Interviewer: The target is a bacterial cupin domain-containing protein: MNIFRLQQLTAEQAAGGRRYLEFLRASSLSAGLYVLPVSAIDTQQPHTEDEVYYVVQGRGMVQVASENRAIEPGTTIFVPARVAHRFHTITEELVLLVFFAPAEGSRAAS

The starting nanobody, numbered sequentially, is: QVQLQESGGGLVQAGGSLRLSCAASGGTVSTLAMGWFRQAPGKEREFVAASSRNGGSTYYADSVRGRFTISRDNAKNTVYLEMNSLKPEDTAVYYCAANRTDLLDWIVPREYLFWGQGTQVTVSS

This is the structural model for those sequences.
């Protein structure tokens, strides 16, 4: 069954203790829960896939290329493949849904 | 599933050099975030070095910066830790670790999904 409930994903992420919990992977897309504590440093590199973030909870800033924006619950962010981005100035723990198209890392191999 | 196997450990004199290897199977190192950790007797496992999936970024603990280099050989599906100017304080079991995502706190061992068995490095004074 391919039904995912946020409460269960959040509990699984917390129990596992990793910032990123991938919960769905298909050839055409992958999805995960990305959790960044207050003041966390987001060190991610540009991804080879397009991605969409959805802010479930928390507050902070996102930088995409040279543009910075405040984010809050309900914010949707599109980041094109290979564009540098990071979350920063995190004042309330961020809980993010992340969708990659195609699946994360699938275009990195060569 | 991804499996990691370290090799290249051993006994070396202070000031000497070693290169550790981490061979991967069941996965491709070019699609893995890779890290090196070490654990001395009676101490917690600590961060040494890491490399983002495509090798675009590298990270080093302050205690090894300038002396250790992480690198990849995708053709051999292997990650290396080149250790120079070794000190007795570098004596530890060295572990290779990996994750499928770069969305991690690089210095935290719990962030990594796959672990090798470790290789002993002993630096004599």
């Amino acid at each position: 069954m391919n039904i995912f409930r946020l409460q269960q994903l959040t509990a699984e992420q917390a129990a596992g203790g990793r910032r990123y919990l991938e919960f769905l992977r298909a050839s055409s897309l992958s999805a995960g829960l990305y959790v960044l504590p207050v003041s966390a440093i987001d060190t991610q590199q540009p991804h080879t896939e397009d991605e969409v973030y959805y802010v479930v909870q928390g507050r902070g800033m996102v930088q995409v290329a040279s543009e910075n924006r405040a984010i809050e619950p309900g914010t949707t962010i599109f980041v094109p493949a290979r564009v540098a981005h990071r979350f920063h100035t995190i004042t309330e723990e961020l809980v993010l849904l992340v969708f990659f198209a195609p699946a994360e890392g699938s275009r990195a191999a060569s | 599933q991804v499996q990691l196997q370290e090799s290249g450990g051993g006994l070396v004199q202070a000031g000497g050099s070693l290169r550790l290897s981490c061979a991967a199977s069941g996965g491709t190192v070019s699609t893995l975030a890779m890290g090196w950790f070490r654990q001395a007797p009676g101490k917690e496992r600590e961060f040494v070095a890491a490399s983002s999936r495509n090798g675009g970024s590298t990270y080093y603990a302050d205690s090894v910066r300038g002396r250790f280099t992480i690198s990849r050989d995708n053709a051999k599906n292997t990650v290396y830790l080149e250790m120079n100017s070794l000190k007795p304080e570098d004596t530890a079991v060295y572990y290779c670790a990996a994750n499928r995502t770069d969305l991690l706190d690089w210095i935290v061992p719990r962030e990594y999904l796959f672990w090798g068995q470790g290789t002993q490095v002993t630096v004599s004074s």

Designer: Every structure here is modelled, so each effect on binding is a prediction rather than a measurement.

Interviewer: Is D105T, in the binder's CDR3, likely to strengthen binding?

Designer: No, it probably weakens it greatly. D105 lies against target R19 and forms a salt bridge with it. Threonine cannot supply that charge, which may be why the model finds no reliable placement for this design.

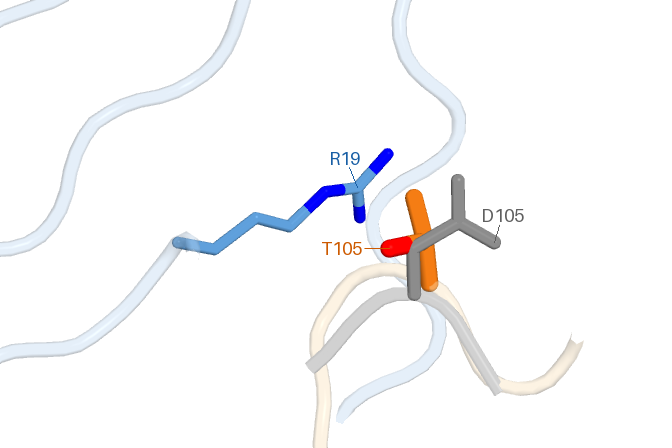
D105T laid onto the parent's pose near target R19, with the old side chain gray, the new one orange and target residues blue. These views use one predicted model apiece and draw its polar contacts as dashes; the text follows the consensus of the predictions, so the two can differ.

Interviewer: How does a design with Y59H in CDR2 and L103F in CDR3 compare with the parent sequence?

Designer: It is predicted to bind more weakly. Y59 hydrogen-bonds to the backbone of target T43, whereas histidine only grazes target Q45. Phenylalanine keeps leucine's target neighbors, Y20, Y34, Q44, H47 and F100, but binder T101 loses its hydrogen bond to target E104. Either mutation could be responsible.

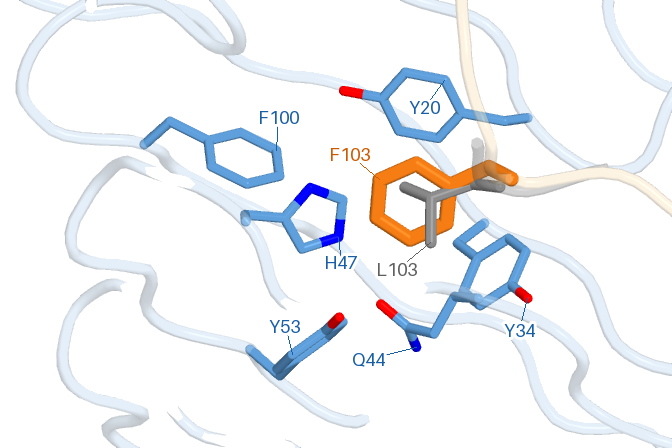
L103F among target Y20, Y34, Q44, H47, Y53 and F100.

Interviewer: Does T101I, in CDR3, enhance binding?

Designer: No, predicted binding falls sharply. T101 rests against target Y20 and hydrogen-bonds to target E104. Isoleucine is bulkier and lacks the hydroxyl, probably a poor match beside a carboxylate, and no convincing complex emerges.

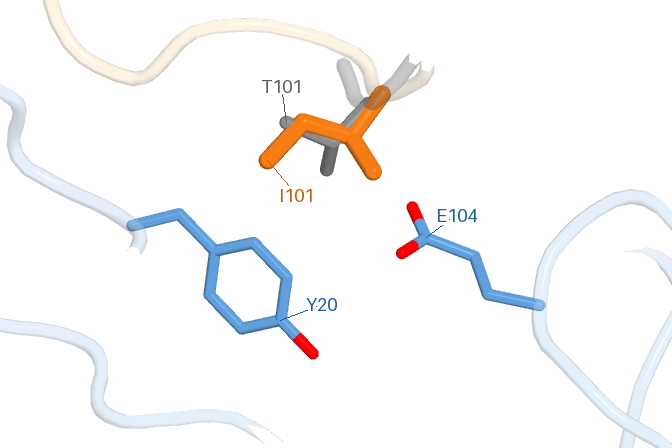
T101I laid onto the parent's pose near target Y20 and E104.

Interviewer: Better, worse or a tie for L103A with Y112F, both in CDR3?

Designer: Far worse, by prediction, with no dependable pose. Alanine removes most of the side chain that sits among the target's aromatic rings, while phenylalanine removes the hydroxyl from a tyrosine that only brushes target R18. The lost leucine seems the likelier cause, but this pair cannot separate them.

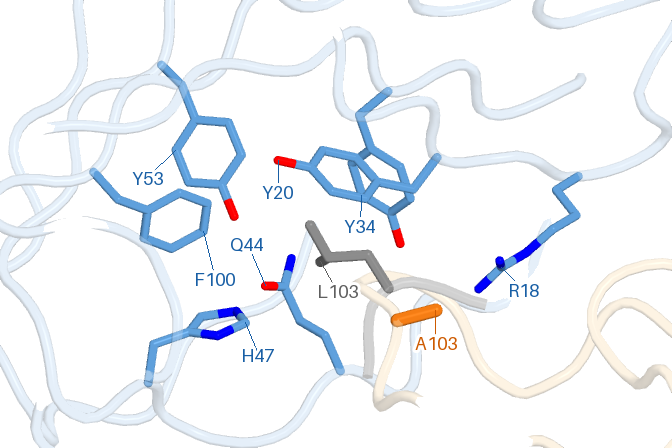
L103A with target R18, Y20, Y34, Q44, H47, Y53 and F100.

Interviewer: Are Y59M in CDR2 and W106Y in CDR3 likely to strengthen binding?

Designer: Yes, likely, and this becomes the parent sequence. Both original residues hydrogen-bond to target T43, and both bonds disappear. Methionine just skims target Q45, while Y106 lies against both T43 and Q45, and binder S52 also gains contact with Q45. The smaller ring may suit this loop, though neither mutation can take the credit alone.

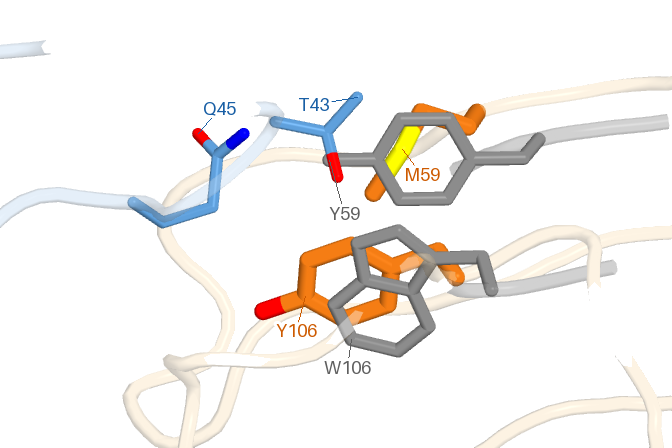
W106Y and Y59M beside target T43 and Q45.

Interviewer: How does Y112T compare?

Designer: It is expected to bind much more weakly, and cannot be docked with confidence. Y112's faint contact with target R18 doesn't explain that. Its ring may instead support the shape of CDR3.

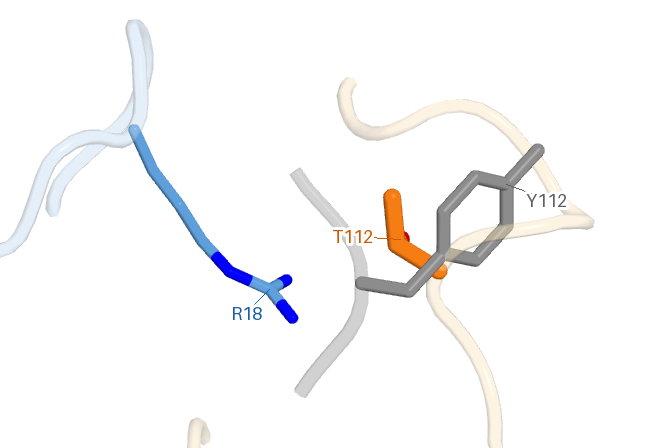
Y112T near target R18.

Interviewer: Do L103I and L104P, neighbors in CDR3, enhance binding?

Designer: No, they greatly reduce predicted binding and leave the pose unresolved. Binder L103 sits in the aromatic pocket, here also reaching target V98, and binder L104 makes a backbone hydrogen bond to target T43. Isoleucine branches closer to the backbone, while proline restricts the loop and has no amide hydrogen. Either could disturb the fit.

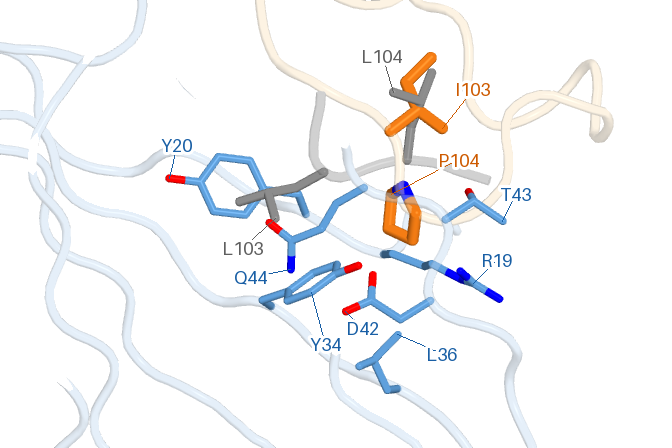
L103I and L104P laid onto the parent's pose near target R19, Y20, Y34, L36, D42, T43 and Q44.

Interviewer: Better, worse or a tie for A33Y, in CDR1?

Designer: Better in the model, so it joins the parent sequence. Neither residue touches the target consistently. Elsewhere, binder E111 gains contact with target R18 and binder Y106 loses contact with target Q45. The tyrosine might brace the binding loops, but the contacts don't establish a cause.

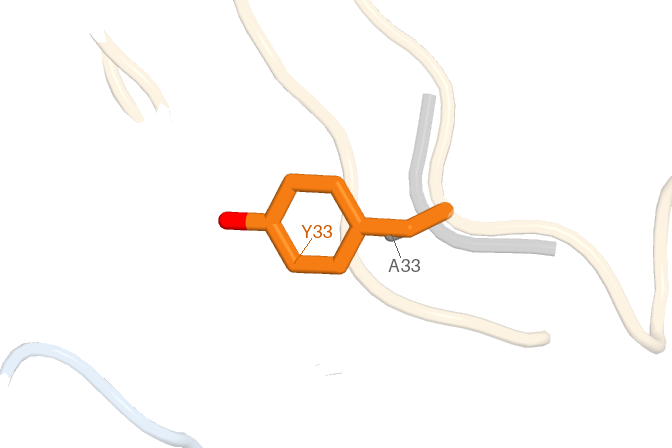
A33Y, with no target residue close enough to draw.

Interviewer: Is L103H likely to strengthen binding?

Designer: No, it is probably neutral, so leucine stays. Histidine keeps contact with target Y20, Y34, H47 and F100, and adds hydrogen bonds to target Q44, E51 and Y53. The pocket thus offers polar partners too, though those bonds may only repay the cost of burying a polar ring.

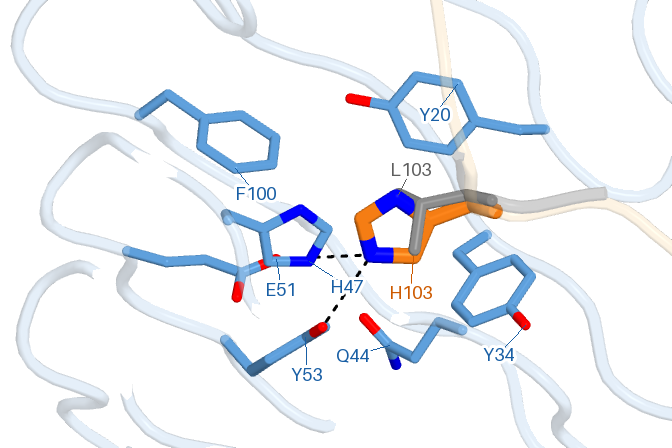
L103H among target Y20, Y34, Q44, H47, E51, Y53 and F100.

Interviewer: How does E111D, in CDR3, compare with the parent sequence?

Designer: It is predicted to bind more weakly. E111 lies along target R18 and R19 and hydrogen-bonds to the R19 backbone. Aspartate keeps the charge but is one carbon shorter, and only grazes target G17, R18 and R19. Reach seems to matter here.

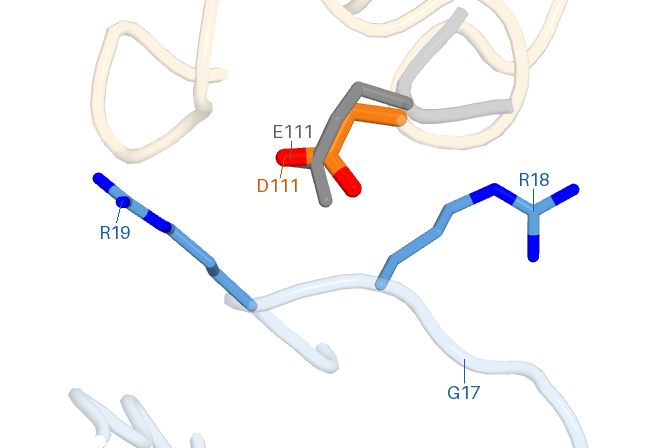
E111D beside target G17, R18 and R19.

Interviewer: Does R53A in CDR2, together with D105G, enhance binding?

Designer: No, modelled binding drops steeply and no trustworthy pose remains. The mutations remove salt bridges from binder R53 to target E104 and from binder D105 to target R19. Both losses are plausible causes, and their shares are unknown.

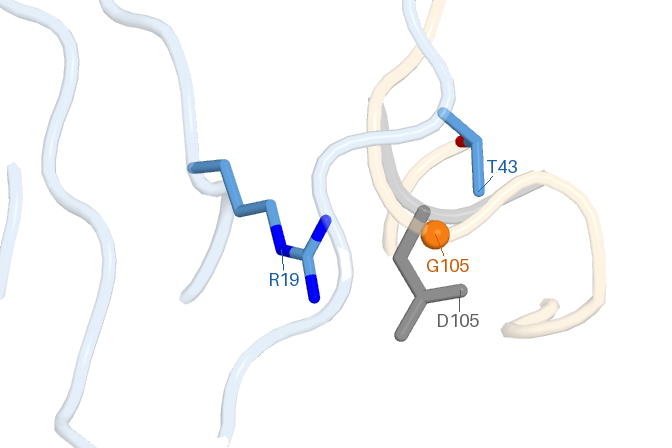
D105G laid onto the parent's pose near target R19 and T43.

Interviewer: Better, worse or a tie for L103A alone?

Designer: Far worse, as computed, without a credible complex. A methyl group presumably cannot fill the space leucine occupies among target Y20, Y34, Q44, H47 and F100. In this parent sequence, the truncation is enough by itself.

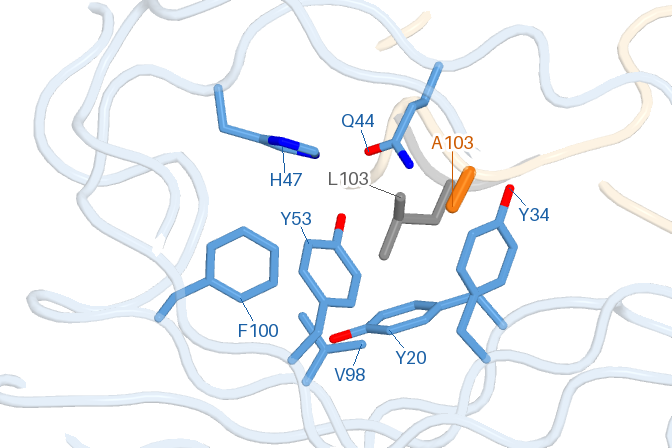
L103A among target Y20, Y34, Q44, H47, Y53, V98 and F100.

Interviewer: Is L103V likely to strengthen binding?

Designer: No, it probably weakens it greatly, and its placement is uncertain. Valine is hydrophobic but shorter than leucine, and it branches early. Since histidine is tolerated, reach and shape appear to count for more than hydrophobicity alone.

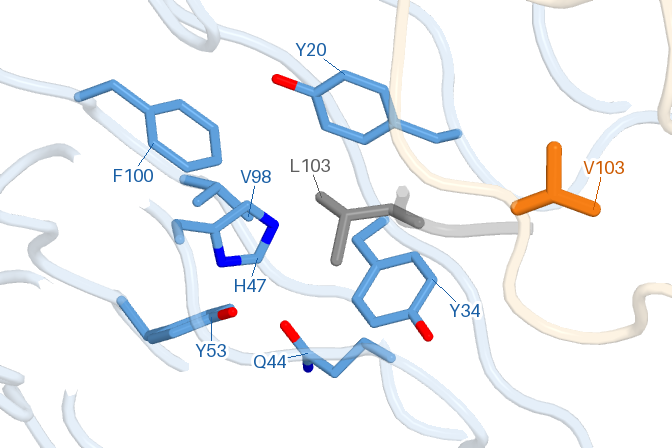
L103V laid onto the parent's pose among target Y20, Y34, Q44, H47, Y53, V98 and F100.

Interviewer: How does I107T with L113E, both in CDR3, compare?

Designer: It is expected to bind about as well, and the parent sequence stands. Binder position 107 has no lasting target contact either way. L113 leans on target R18, whereas glutamate hardly meets it and forms no salt bridge. An opposite charge nearby doesn't guarantee a gain.

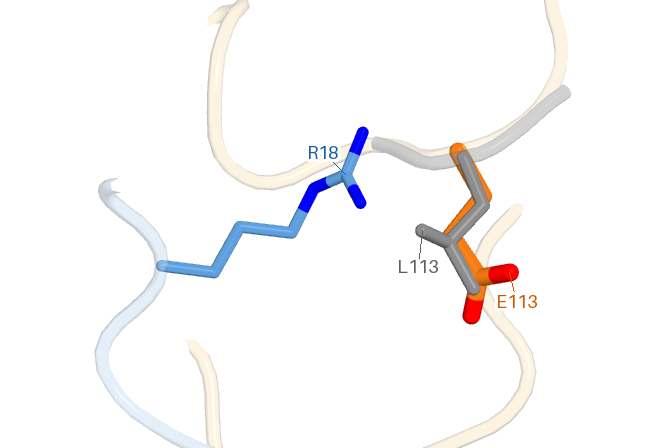
L113E near target R18.

Interviewer: Does D105I with E111Q enhance binding?

Designer: No, predicted binding is far weaker. Both acids that face the target's R18 and R19 loop are gone, and the nanobody adopts a different pose. I105 meets target Q8, L9, E12 and F23, while Q111 hydrogen-bonds to Q8 and E12. I read those contacts as a sign that the original anchoring is lost.

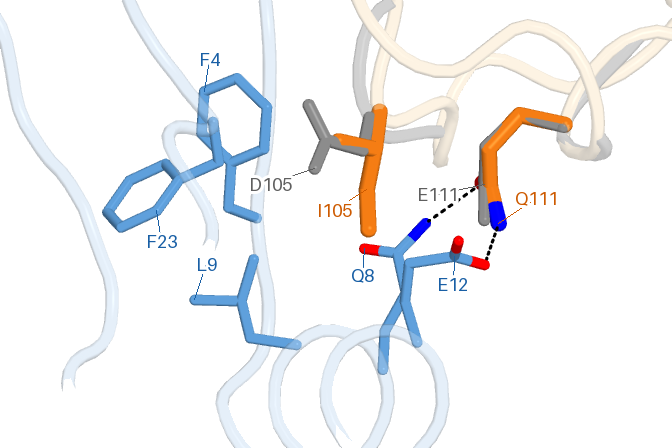
D105I and E111Q, with the old binder laid onto the new pose, near target F4, Q8, L9, E12 and F23.

Interviewer: Better, worse or a tie for T101S with L103I?

Designer: Far worse, the model predicts. Serine retains threonine's contact with target Y20 and its hydrogen bond to target E104. Isoleucine stays in the pocket but loses target Q44, and binder S52 loses target Q45. Early branching may fit poorly, as with valine, but serine's missing methyl could also contribute.

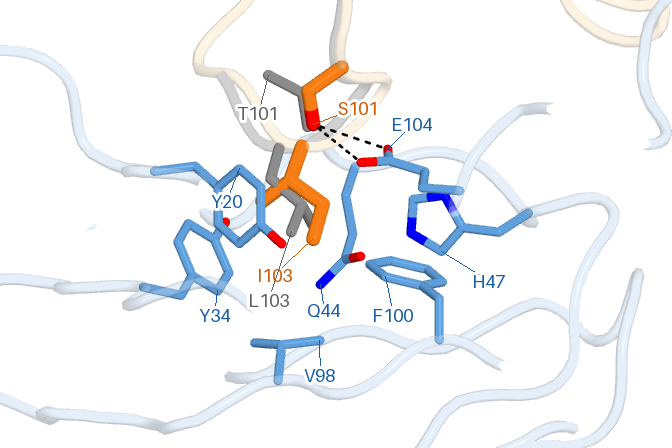
L103I and T101S with target Y20, Y34, Q44, H47, V98, F100 and E104.

Interviewer: Is D105K likely to strengthen binding?

Designer: No, it probably weakens it severely, and no stable placement is found. Lysine replaces the salt bridge to target R19 with a like charge. Every replacement for D105 so far removes the negative charge and fares badly, which suggests that charge is important.

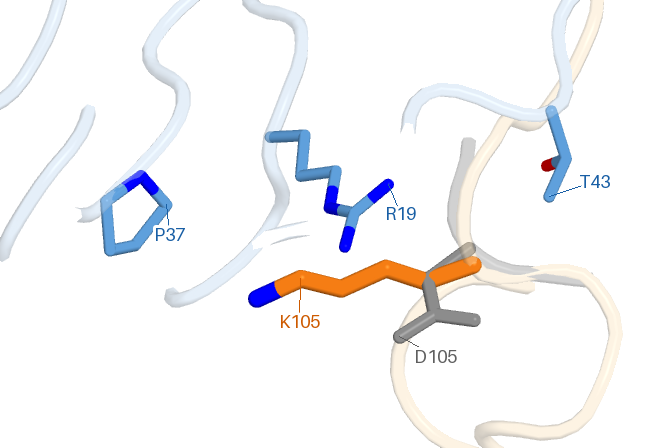
D105K laid onto the parent's pose near target R19, P37 and T43.

Interviewer: How does N54R in CDR2, combined with L103H, compare?

Designer: It is predicted to bind more weakly. N54 just brushes target A108, while arginine contacts target T48 and A108 but comes close to the positive target R82. H103 again hydrogen-bonds to target Q44, E51 and Y53, though it loses H47. Because L103H alone ties, the arginine is the likelier cause, perhaps through repulsion.

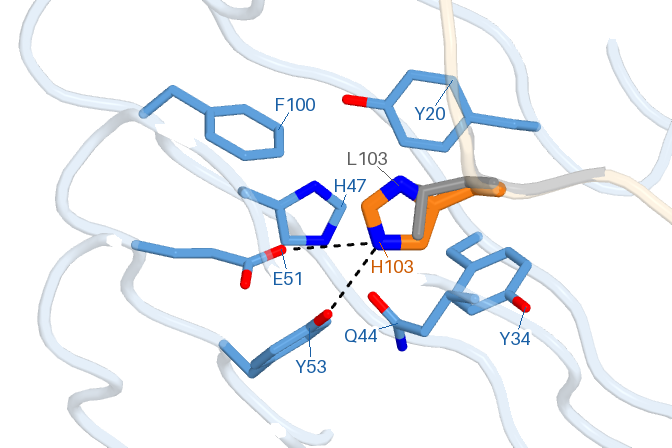
L103H among target Y20, Y34, Q44, H47, E51, Y53 and F100.

Interviewer: Does M59Y, restoring the CDR2 tyrosine, enhance binding?

Designer: Yes, it enhances predicted binding and is kept. Methionine has no persistent target contact, and tyrosine only skims target T43 and Q45. The larger change is at binder D102, which now meets target Q44 and hydrogen-bonds to the Q45 backbone and H47. Meanwhile, binder S52 and S57 lose interactions with target Q45, and binder R53 loses its packing against target E104. The benefit seems indirect, through a shifted fit.

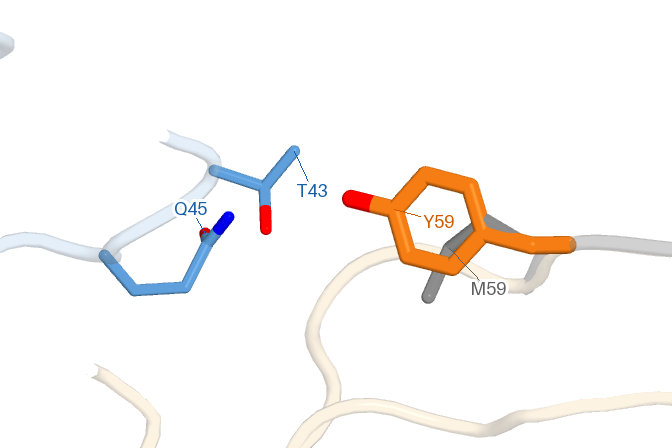
M59Y, with the old binder laid onto the new pose, near target T43 and Q45.

Interviewer: Which design is best overall?

Designer: That one, which differs from the start by A33Y and W106Y. It is predicted to bind far better than the starting nanobody, with moderate confidence in the modelled interface.

Its sequence is: QVQLQESGGGLVQAGGSLRLSCAASGGTVSTLYMGWFRQAPGKEREFVAASSRNGGSTYYADSVRGRFTISRDNAKNTVYLEMNSLKPEDTAVYYCAANRTDLLDYIVPREYLFWGQGTQVTVSS

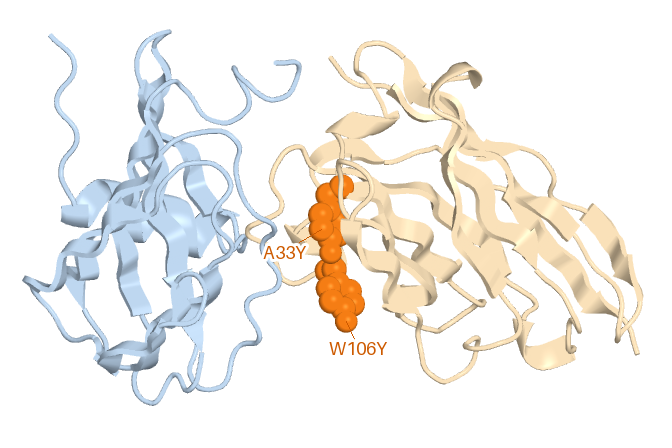
The final complex, with the target pale blue, the binder pale orange and side chains that differ from the start as orange spheres.

Interviewer: What does this target want from a binder?

Designer: The predictions favor an interface carried mainly by CDR3. Binder position 103 needs to reach in among target Y20, Y34, Q44 and H47, with leucine or histidine. The target's R18 and R19 loop favors aspartate at binder 105 and the longer glutamate at 111, while binder R110 hydrogen-bonds to the backbone of target A15, G16 and R18.

Nearby, the best design keeps the small, polar T101 against target Y20, pairs R53 with target E104, and uses D102 to bond to target Q45 and H47. Tyrosines at binder 33, 59, 106 and 112 complete it, some perhaps by supporting the loops.

The predictions argue against short or early-branching residues at binder 103, isoleucine at 101, losing the charge at 105, shortening 111, removing the ring at 112 and, more tentatively, placing a positive charge near target R82.